# Notebook: a three-helix minibinder against a bacterial dehydratase

The target was 3-hydroxyacyl-[acyl-carrier-protein] dehydratase from Paenibacillaceae, an enzyme of bacterial fatty acid synthesis; the sequence used may be one domain of it. Every structure and every binding outcome in this notebook came out of a model, and none was measured at the bench.

Target sequence: MYGISKIKEALPQRYPFLLVDRVIQHEYNKSVTTIKNITFNEFWSVGHFDYKPIYPGVLMIETMAQTGGLIFHNFDDNKNNLEGKDGLLVGVNKTKFLKRVEPGDRIITVGQKVINLGDMAKVYCEMFVDDCKVAQGELSYLVN

Starting binder, 64 residues: SLYSRFGERLVRALLTGGEEEAAELMREFMEAFDNPDDEDDQDEALFRFVSSLQRAFLEQRRRQ

The site on the target was largely greasy. Helical residues F43, W44, V58, L59 and I61 lay near the loop residues P12, P16 and F17, with V90, G91 and V92 on a strand to one side. Polar features were fewer: R14 and K94 carried positive charge, E62 carried negative charge, and the backbone at G87 and L89 was open to hydrogen bonding.

The binder met this surface with three helices. In the starting model, L10 and L14 of helix 1 reached the target's F17. Helix 2 placed M26 against F43 and L59, and M30 near P56. Helix 3 supplied the longest run of contacts, from D43 near K94 and T95 to F57 and R61 near P12 and R14. Each round below was compared with the parent sequence, meaning the best design so far.

## Round 1: F47T

It was binding to the target that was assessed for the F47T variant, and it was predicted to bind about as strongly as the parent sequence, which stayed in place. F47, on helix 3, had lain across the target's L89, V90, G91 and V92. T47 touched only G91 but hydrogen-bonded to the backbone of V92. That new bond may have offset the lost greasy contact, even though D43 also lost its hydrogen bonds to K94 and T95.

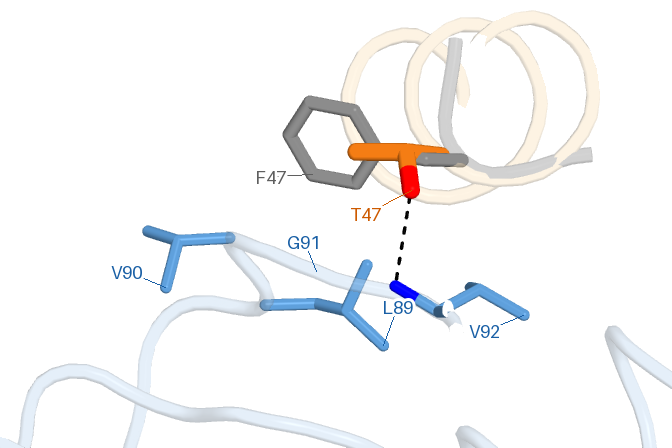
Close-up of F47T, with the old side chain in gray, the new one in orange and target residues L89, V90, G91 and V92 in blue. The close-ups each come from a single predicted structure, whose polar contacts are dashed; only those that persist from model to model count as bonds in the text.

## Round 2: L10F

L10F was likely a wash by the model's reckoning, and the parent sequence was kept. L10, on helix 1, had touched the target's F17. F10 still did, and added P16, while neighboring L14 let go of F17. One nonpolar side chain had replaced another, which probably explains why so little changed against this greasy patch.

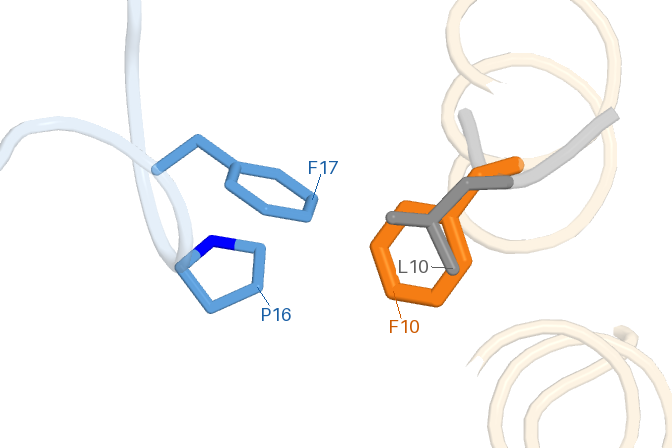
Close-up of L10F beside target residues P16 and F17.

## Round 3: L53I

L53I was predicted to render the binder neither more nor less potent at binding the target, so the parent sequence stood. L53 sat on helix 3 against the target's F17 and E62, and I53 kept both contacts. Leucine and isoleucine are equal in size and both nonpolar, so a near-tie seems reasonable.

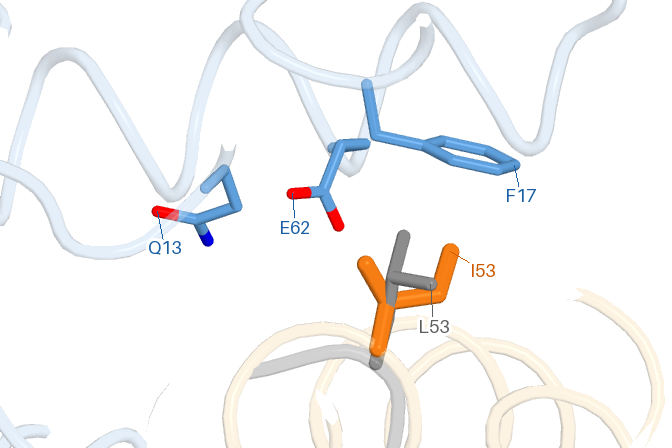
Close-up of L53I with target residues Q13, F17 and E62.

## Round 4: L10E/L53E

L10E/L53E likely made the modelled binder, relative to the parent sequence, a far looser one, and neither substitution was carried forward. Before the change, L10 had touched the target's F17, and L53 had touched F17 and E62. With both glutamates in place, the model gave no trustworthy placement for either residue. Putting two negative charges where nonpolar side chains had faced F17 probably hurt, and E62 would have added like charge near position 53. The pair was tried together, so the damage cannot be divided between them.

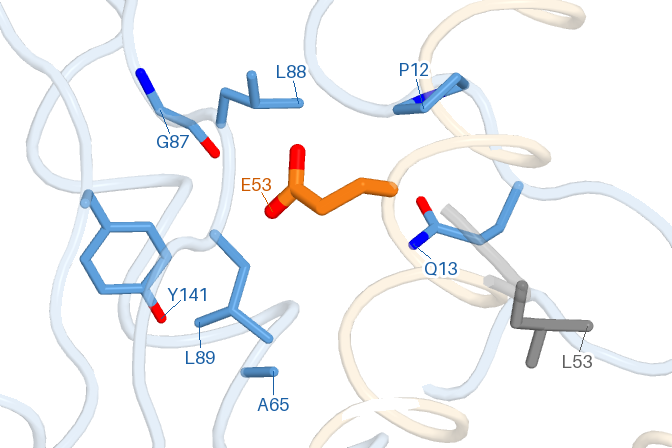
Close-up of L53E, laid onto the earlier design's pose, with target residues P12, Q13, A65, G87, L88, L89 and Y141.

## Round 5: F47S

The way I see it, F47S was a non-event for predicted binding, and the parent sequence kept its phenylalanine. F47 had covered the target's L89, V90, G91 and V92; S47 kept only G91 and hydrogen-bonded to the backbone of V92. As with threonine here, a small hydroxyl side chain may have repaid in polar contact what it gave up in greasy surface.

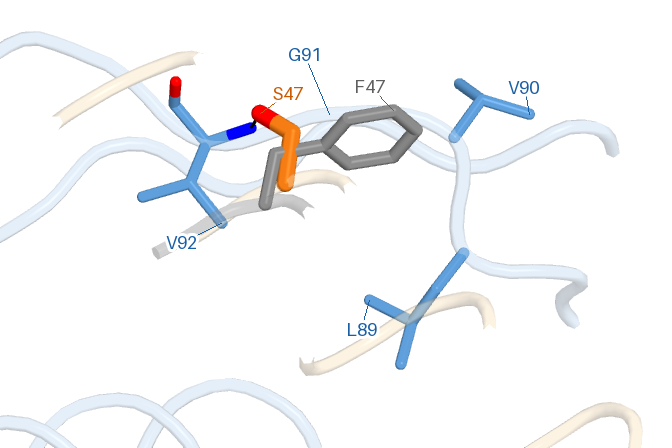
Close-up of F47S facing target residues L89, V90, G91 and V92.

## Round 6: M26L

The predicted affinity of the M26L variant, set against the parent sequence, came out ahead, and L26 was carried forward. Residue 26 sat on helix 2, where methionine had rested against the target's F43 and L59. Leucine held both and also reached W44. The extra nonpolar contact with an aromatic residue may account for the gain.

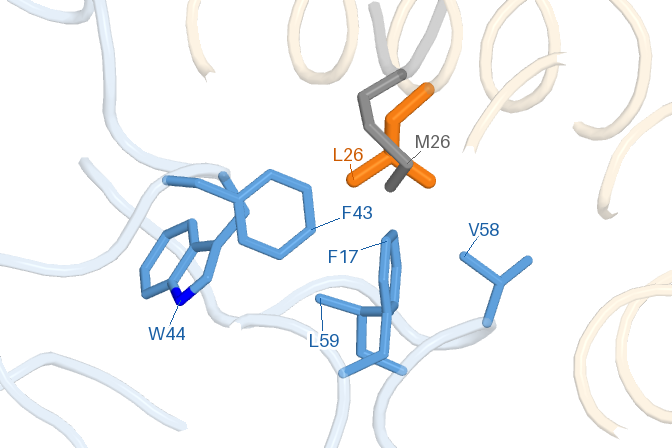
Close-up of M26L among target residues F17, F43, W44, V58 and L59.

## Round 7: E19L/F57W

It was binding to the target that was assessed for the E19L/F57W variant, and it was predicted to bind more strongly than the parent sequence. Both substitutions were carried forward. E19, on helix 2, had hydrogen-bonded to the target's Y15 and touched F43; L19 made only faint contact with P16, F43 and V46. On helix 3, W57 kept all of F57's partners: P12, Q13, R14 and F17. Elsewhere, L14 gained F43, while L10 lost F17 and L53 lost E62. Removing a charge from a mostly greasy area may have helped, as may the larger aromatic ring, but the two were never separated.

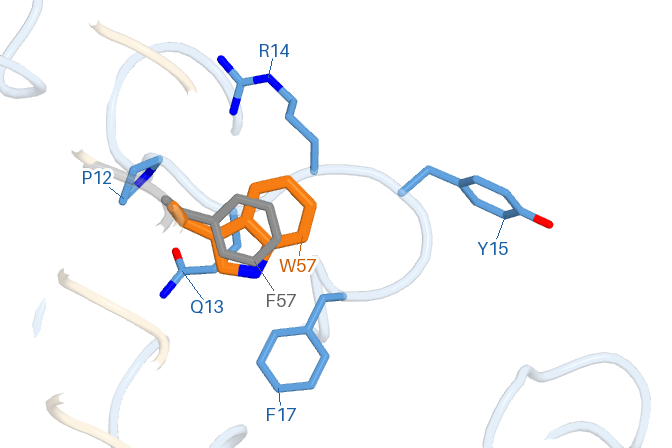
Close-up of F57W with target residues P12, Q13, R14, Y15 and F17.

## Round 8: M30Q

M30Q was likely an improvement, according to the model, and Q30 joined the parent sequence. M30, on helix 2, had lain against the target's P56 and V58. Q30 kept both contacts and hydrogen-bonded to the backbone of G57 and V58, while L10 touched F17 again. Glutamine's polar amide can satisfy backbone groups that methionine cannot, which is a plausible source of the gain.

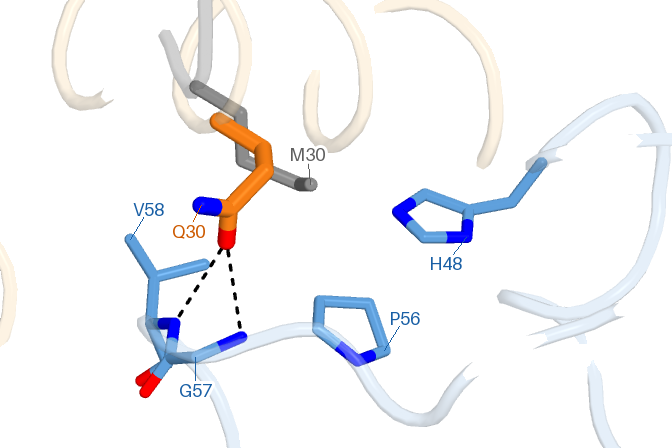
Close-up of M30Q near target residues H48, P56, G57 and V58.

## Round 9: D43N/L58R

D43N/L58R was predicted to render the binder less potent at binding the target, and the parent sequence was retained. D43, on helix 3, had touched V92 and N93 of the target and hydrogen-bonded to T95 and to the backbone of K94 and T95. N43 kept the contacts and one bond to T95 but lost the backbone bonds. R58 held on to P12, where L58 had been, touched L88, and hydrogen-bonded to the backbone of L82, G84 and D86. Losing aspartate's negative charge near K94 may have cost more than arginine's new bonds returned, though the pairing leaves this unsettled.

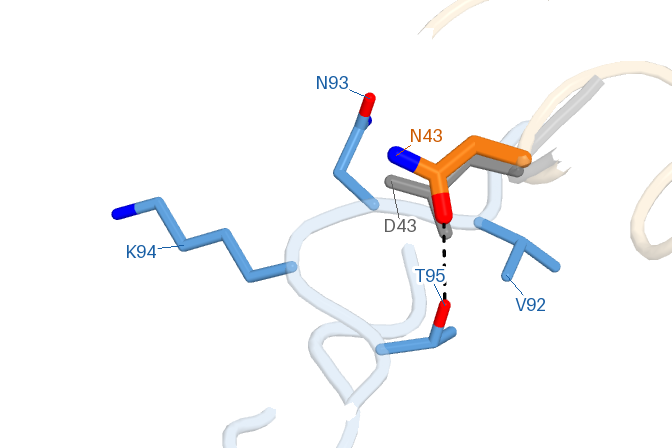
Close-up of D43N with target residues V92, N93, K94 and T95.

## Round 10: F49E

F49E likely made the modelled binder, relative to the parent sequence, a much looser one, and F49 was kept. This helix 3 phenylalanine had touched a single target residue, V58. The model could not place E49 with any confidence. A charged side chain is a poor partner for valine, which probably contributed to the large loss.

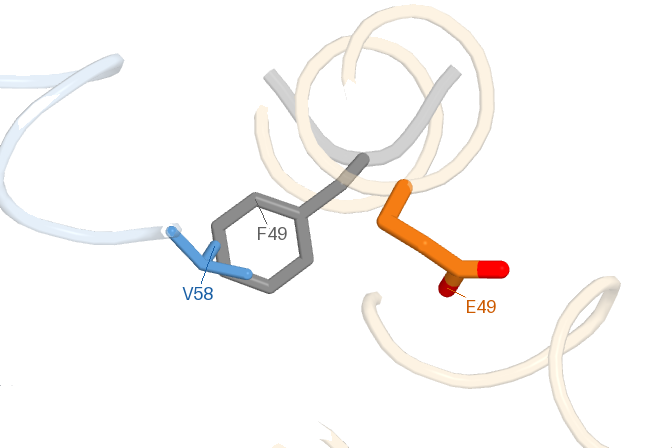
Close-up of F49E near target residue V58.

## Round 11: L53F

The way I see it, L53F was a large loss for predicted binding, and L53 remained in the parent sequence. L53 had touched the target's F17; F53 touched both F17 and E62. Around it, however, Q30 lost V58, W57 lost P12 and R61 lost R14. The larger ring may have crowded this part of helix 3, where the similarly sized isoleucine had been tolerated.

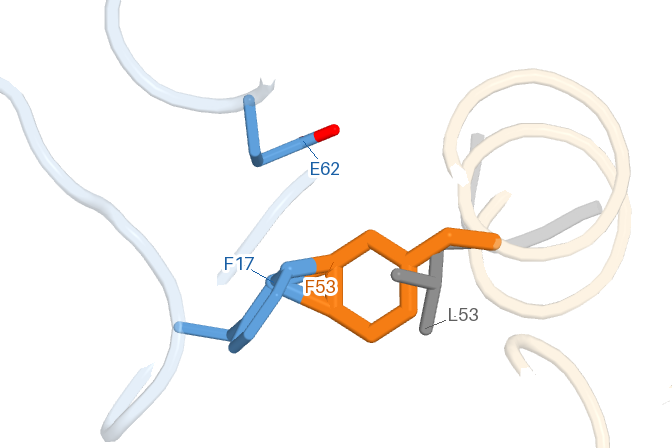
Close-up of L53F with target residues F17 and E62.

## Round 12: Q30E/V50A

The predicted affinity of the Q30E/V50A variant, set against the parent sequence, came out behind, and neither change was adopted. E30 still touched the target's P56 and V58 but hydrogen-bonded only to the backbone of G57, having lost the bond to V58. On helix 3, V50 had rested against I61, E62 and L89; A50 scarcely met them. A smaller side chain there and a new charge at position 30 could each have contributed, and the round does not tell them apart.

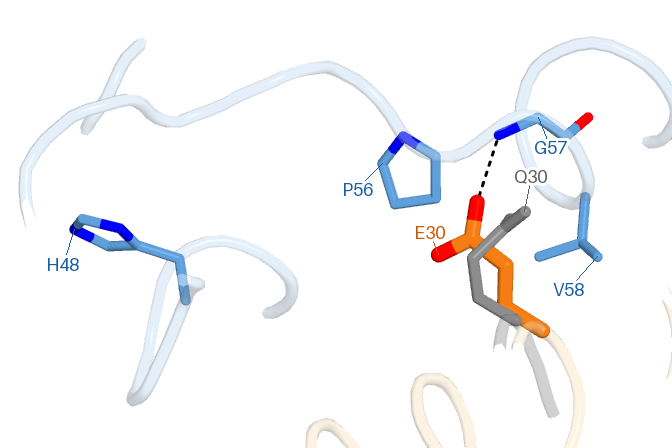
Close-up of Q30E near target residues H48, P56, G57 and V58.

## Round 13: F49Q

It was binding to the target that was assessed for the F49Q variant, and it was predicted to bind far less strongly than the parent sequence, which was left unchanged. F49 had touched the target's V58, whereas Q49 hardly did. The whole binder also shifted in the model: F6 picked up V58, while Q30 lost P56 and A22 lost F43. A neutral but polar side chain seems to have been a poor substitute for phenylalanine here.

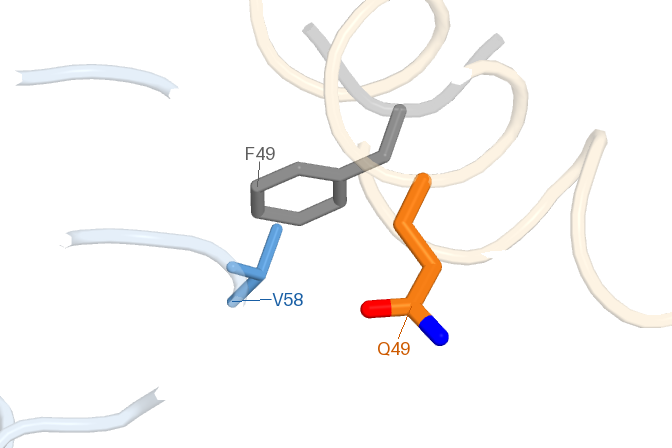
Close-up of F49Q near target residue V58.

## Round 14: L58N

L58N was likely a setback in the model's estimate, and L58 was retained. Both the helix 3 leucine and its asparagine replacement touched the target's P12, so the contacts alone do not explain the result. Asparagine's polarity may simply have suited this spot less well than leucine's greasy side chain.

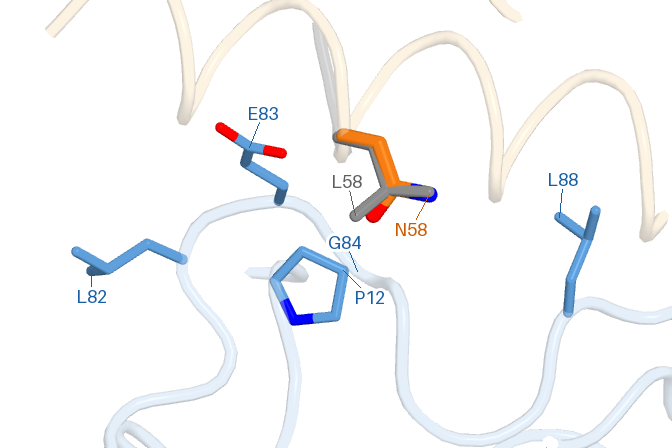
Close-up of L58N with target residues P12, L82, E83, G84 and L88.

## Round 15: F49H

F49H was predicted to render the binder far less potent at binding the target, so the parent sequence kept F49. H49 held no steady contact with the target, and both Q30 and F33 lost their contact with V58. Histidine is aromatic but polar, which suggests that a ring alone was not enough at this position.

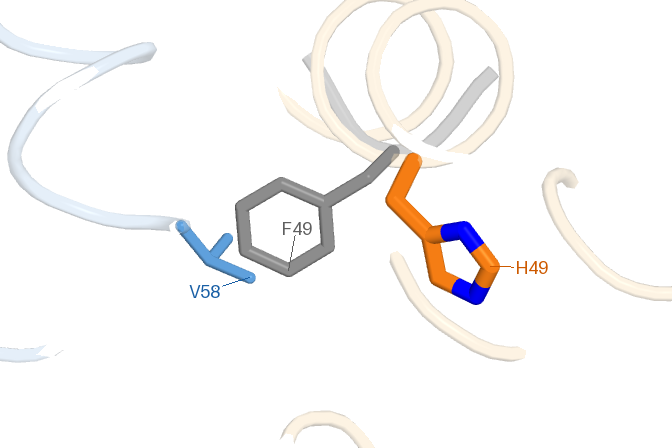
Close-up of F49H near target residue V58.

## Round 16: L10Y

L10Y likely made the modelled binder, relative to the parent sequence, a far looser one, and L10 stayed. Y10 touched the target's F17, as leucine had, and added F43. Meanwhile L14 lost both of those residues and A22 lost F43. Tyrosine's polar hydroxyl may have been unwelcome in this greasy pocket, since phenylalanine had cost nothing noticeable in the earlier parent.

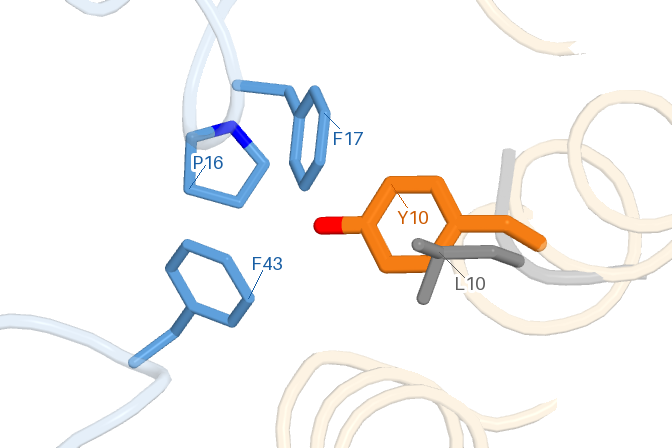
Close-up of L10Y with target residues P16, F17 and F43.

## Round 17: Q54M

The way I see it, Q54M was a large loss for predicted binding, and Q54 was kept. On helix 3, Q54 had hydrogen-bonded to the backbone of the target's G87 and L89 and touched L88. M54 touched P12 instead, and R61 lost both P12 and R14. Methionine cannot replace the glutamine side chain's hydrogen bonds, a likely reason for the drop.

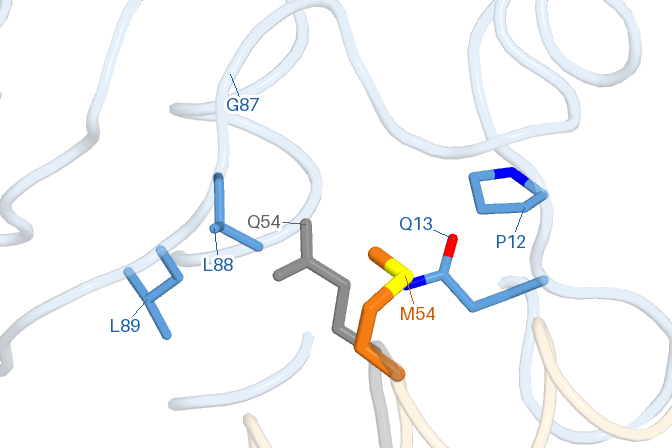
Close-up of Q54M with target residues P12, Q13, G87, L88 and L89.

## Round 18: L19K

The predicted affinity of the L19K variant, set against the parent sequence, came out behind, and L19 was retained. L19 had only grazed the target's P16 and F43. K19 touched Y15 and hydrogen-bonded to it, so the contacts by themselves would not have foretold a loss. The cost of burying a charge near greasy residues is one possible reason.

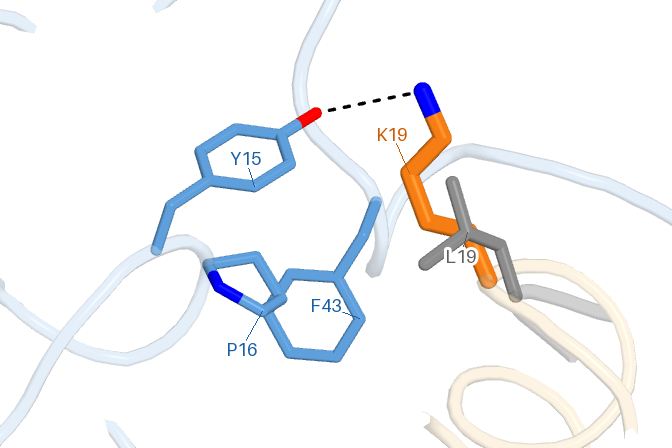
Close-up of L19K with target residues Y15, P16 and F43.

## The design that came through

The best design carried E19L, M26L, M30Q and F57W, and was predicted to bind far better than the starting sequence.

Final binder: SLYSRFGERLVRALLTGGLEEAAELLREFQEAFDNPDDEDDQDEALFRFVSSLQRAWLEQRRRQ

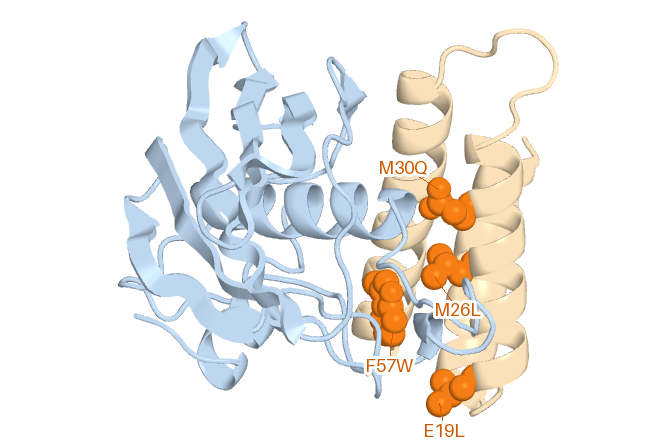
The whole final complex, with the target in pale blue, the binder in pale orange and the side chains that differ from the start shown as orange spheres.

## What this target wants from a binder

The predictions favor a greasy core with polar side chains at a few exact places. On helix 1, position 10 should be nonpolar beside the target's F17: leucine and phenylalanine were close to equal, while tyrosine fell far behind. On helix 2, leucine at 26 suits F43, W44 and L59, and glutamine at 30 suits the backbone of G57 and V58. Leucine at 19 did better than lysine, though its advantage over glutamate was only seen alongside F57W.

On helix 3, phenylalanine at 49 looks essential near V58, since glutamate, glutamine and histidine all brought large predicted losses. Position 53 favors a nonpolar side chain of leucine's size, and 58 favors leucine over asparagine. Glutamine at 54 should stay for its bonds to the backbone of G87 and L89. Position 47 is forgiving: phenylalanine, threonine and serine came out about even.

Other lessons are less certain. Tryptophan at 57, aspartate at 43 and valine at 50 look sensible from their contacts, but each was tested only in company. Above all, the predictions advise against placing charge or stray polarity in the greasy core, and against giving up a side chain that already bonds to the target's backbone.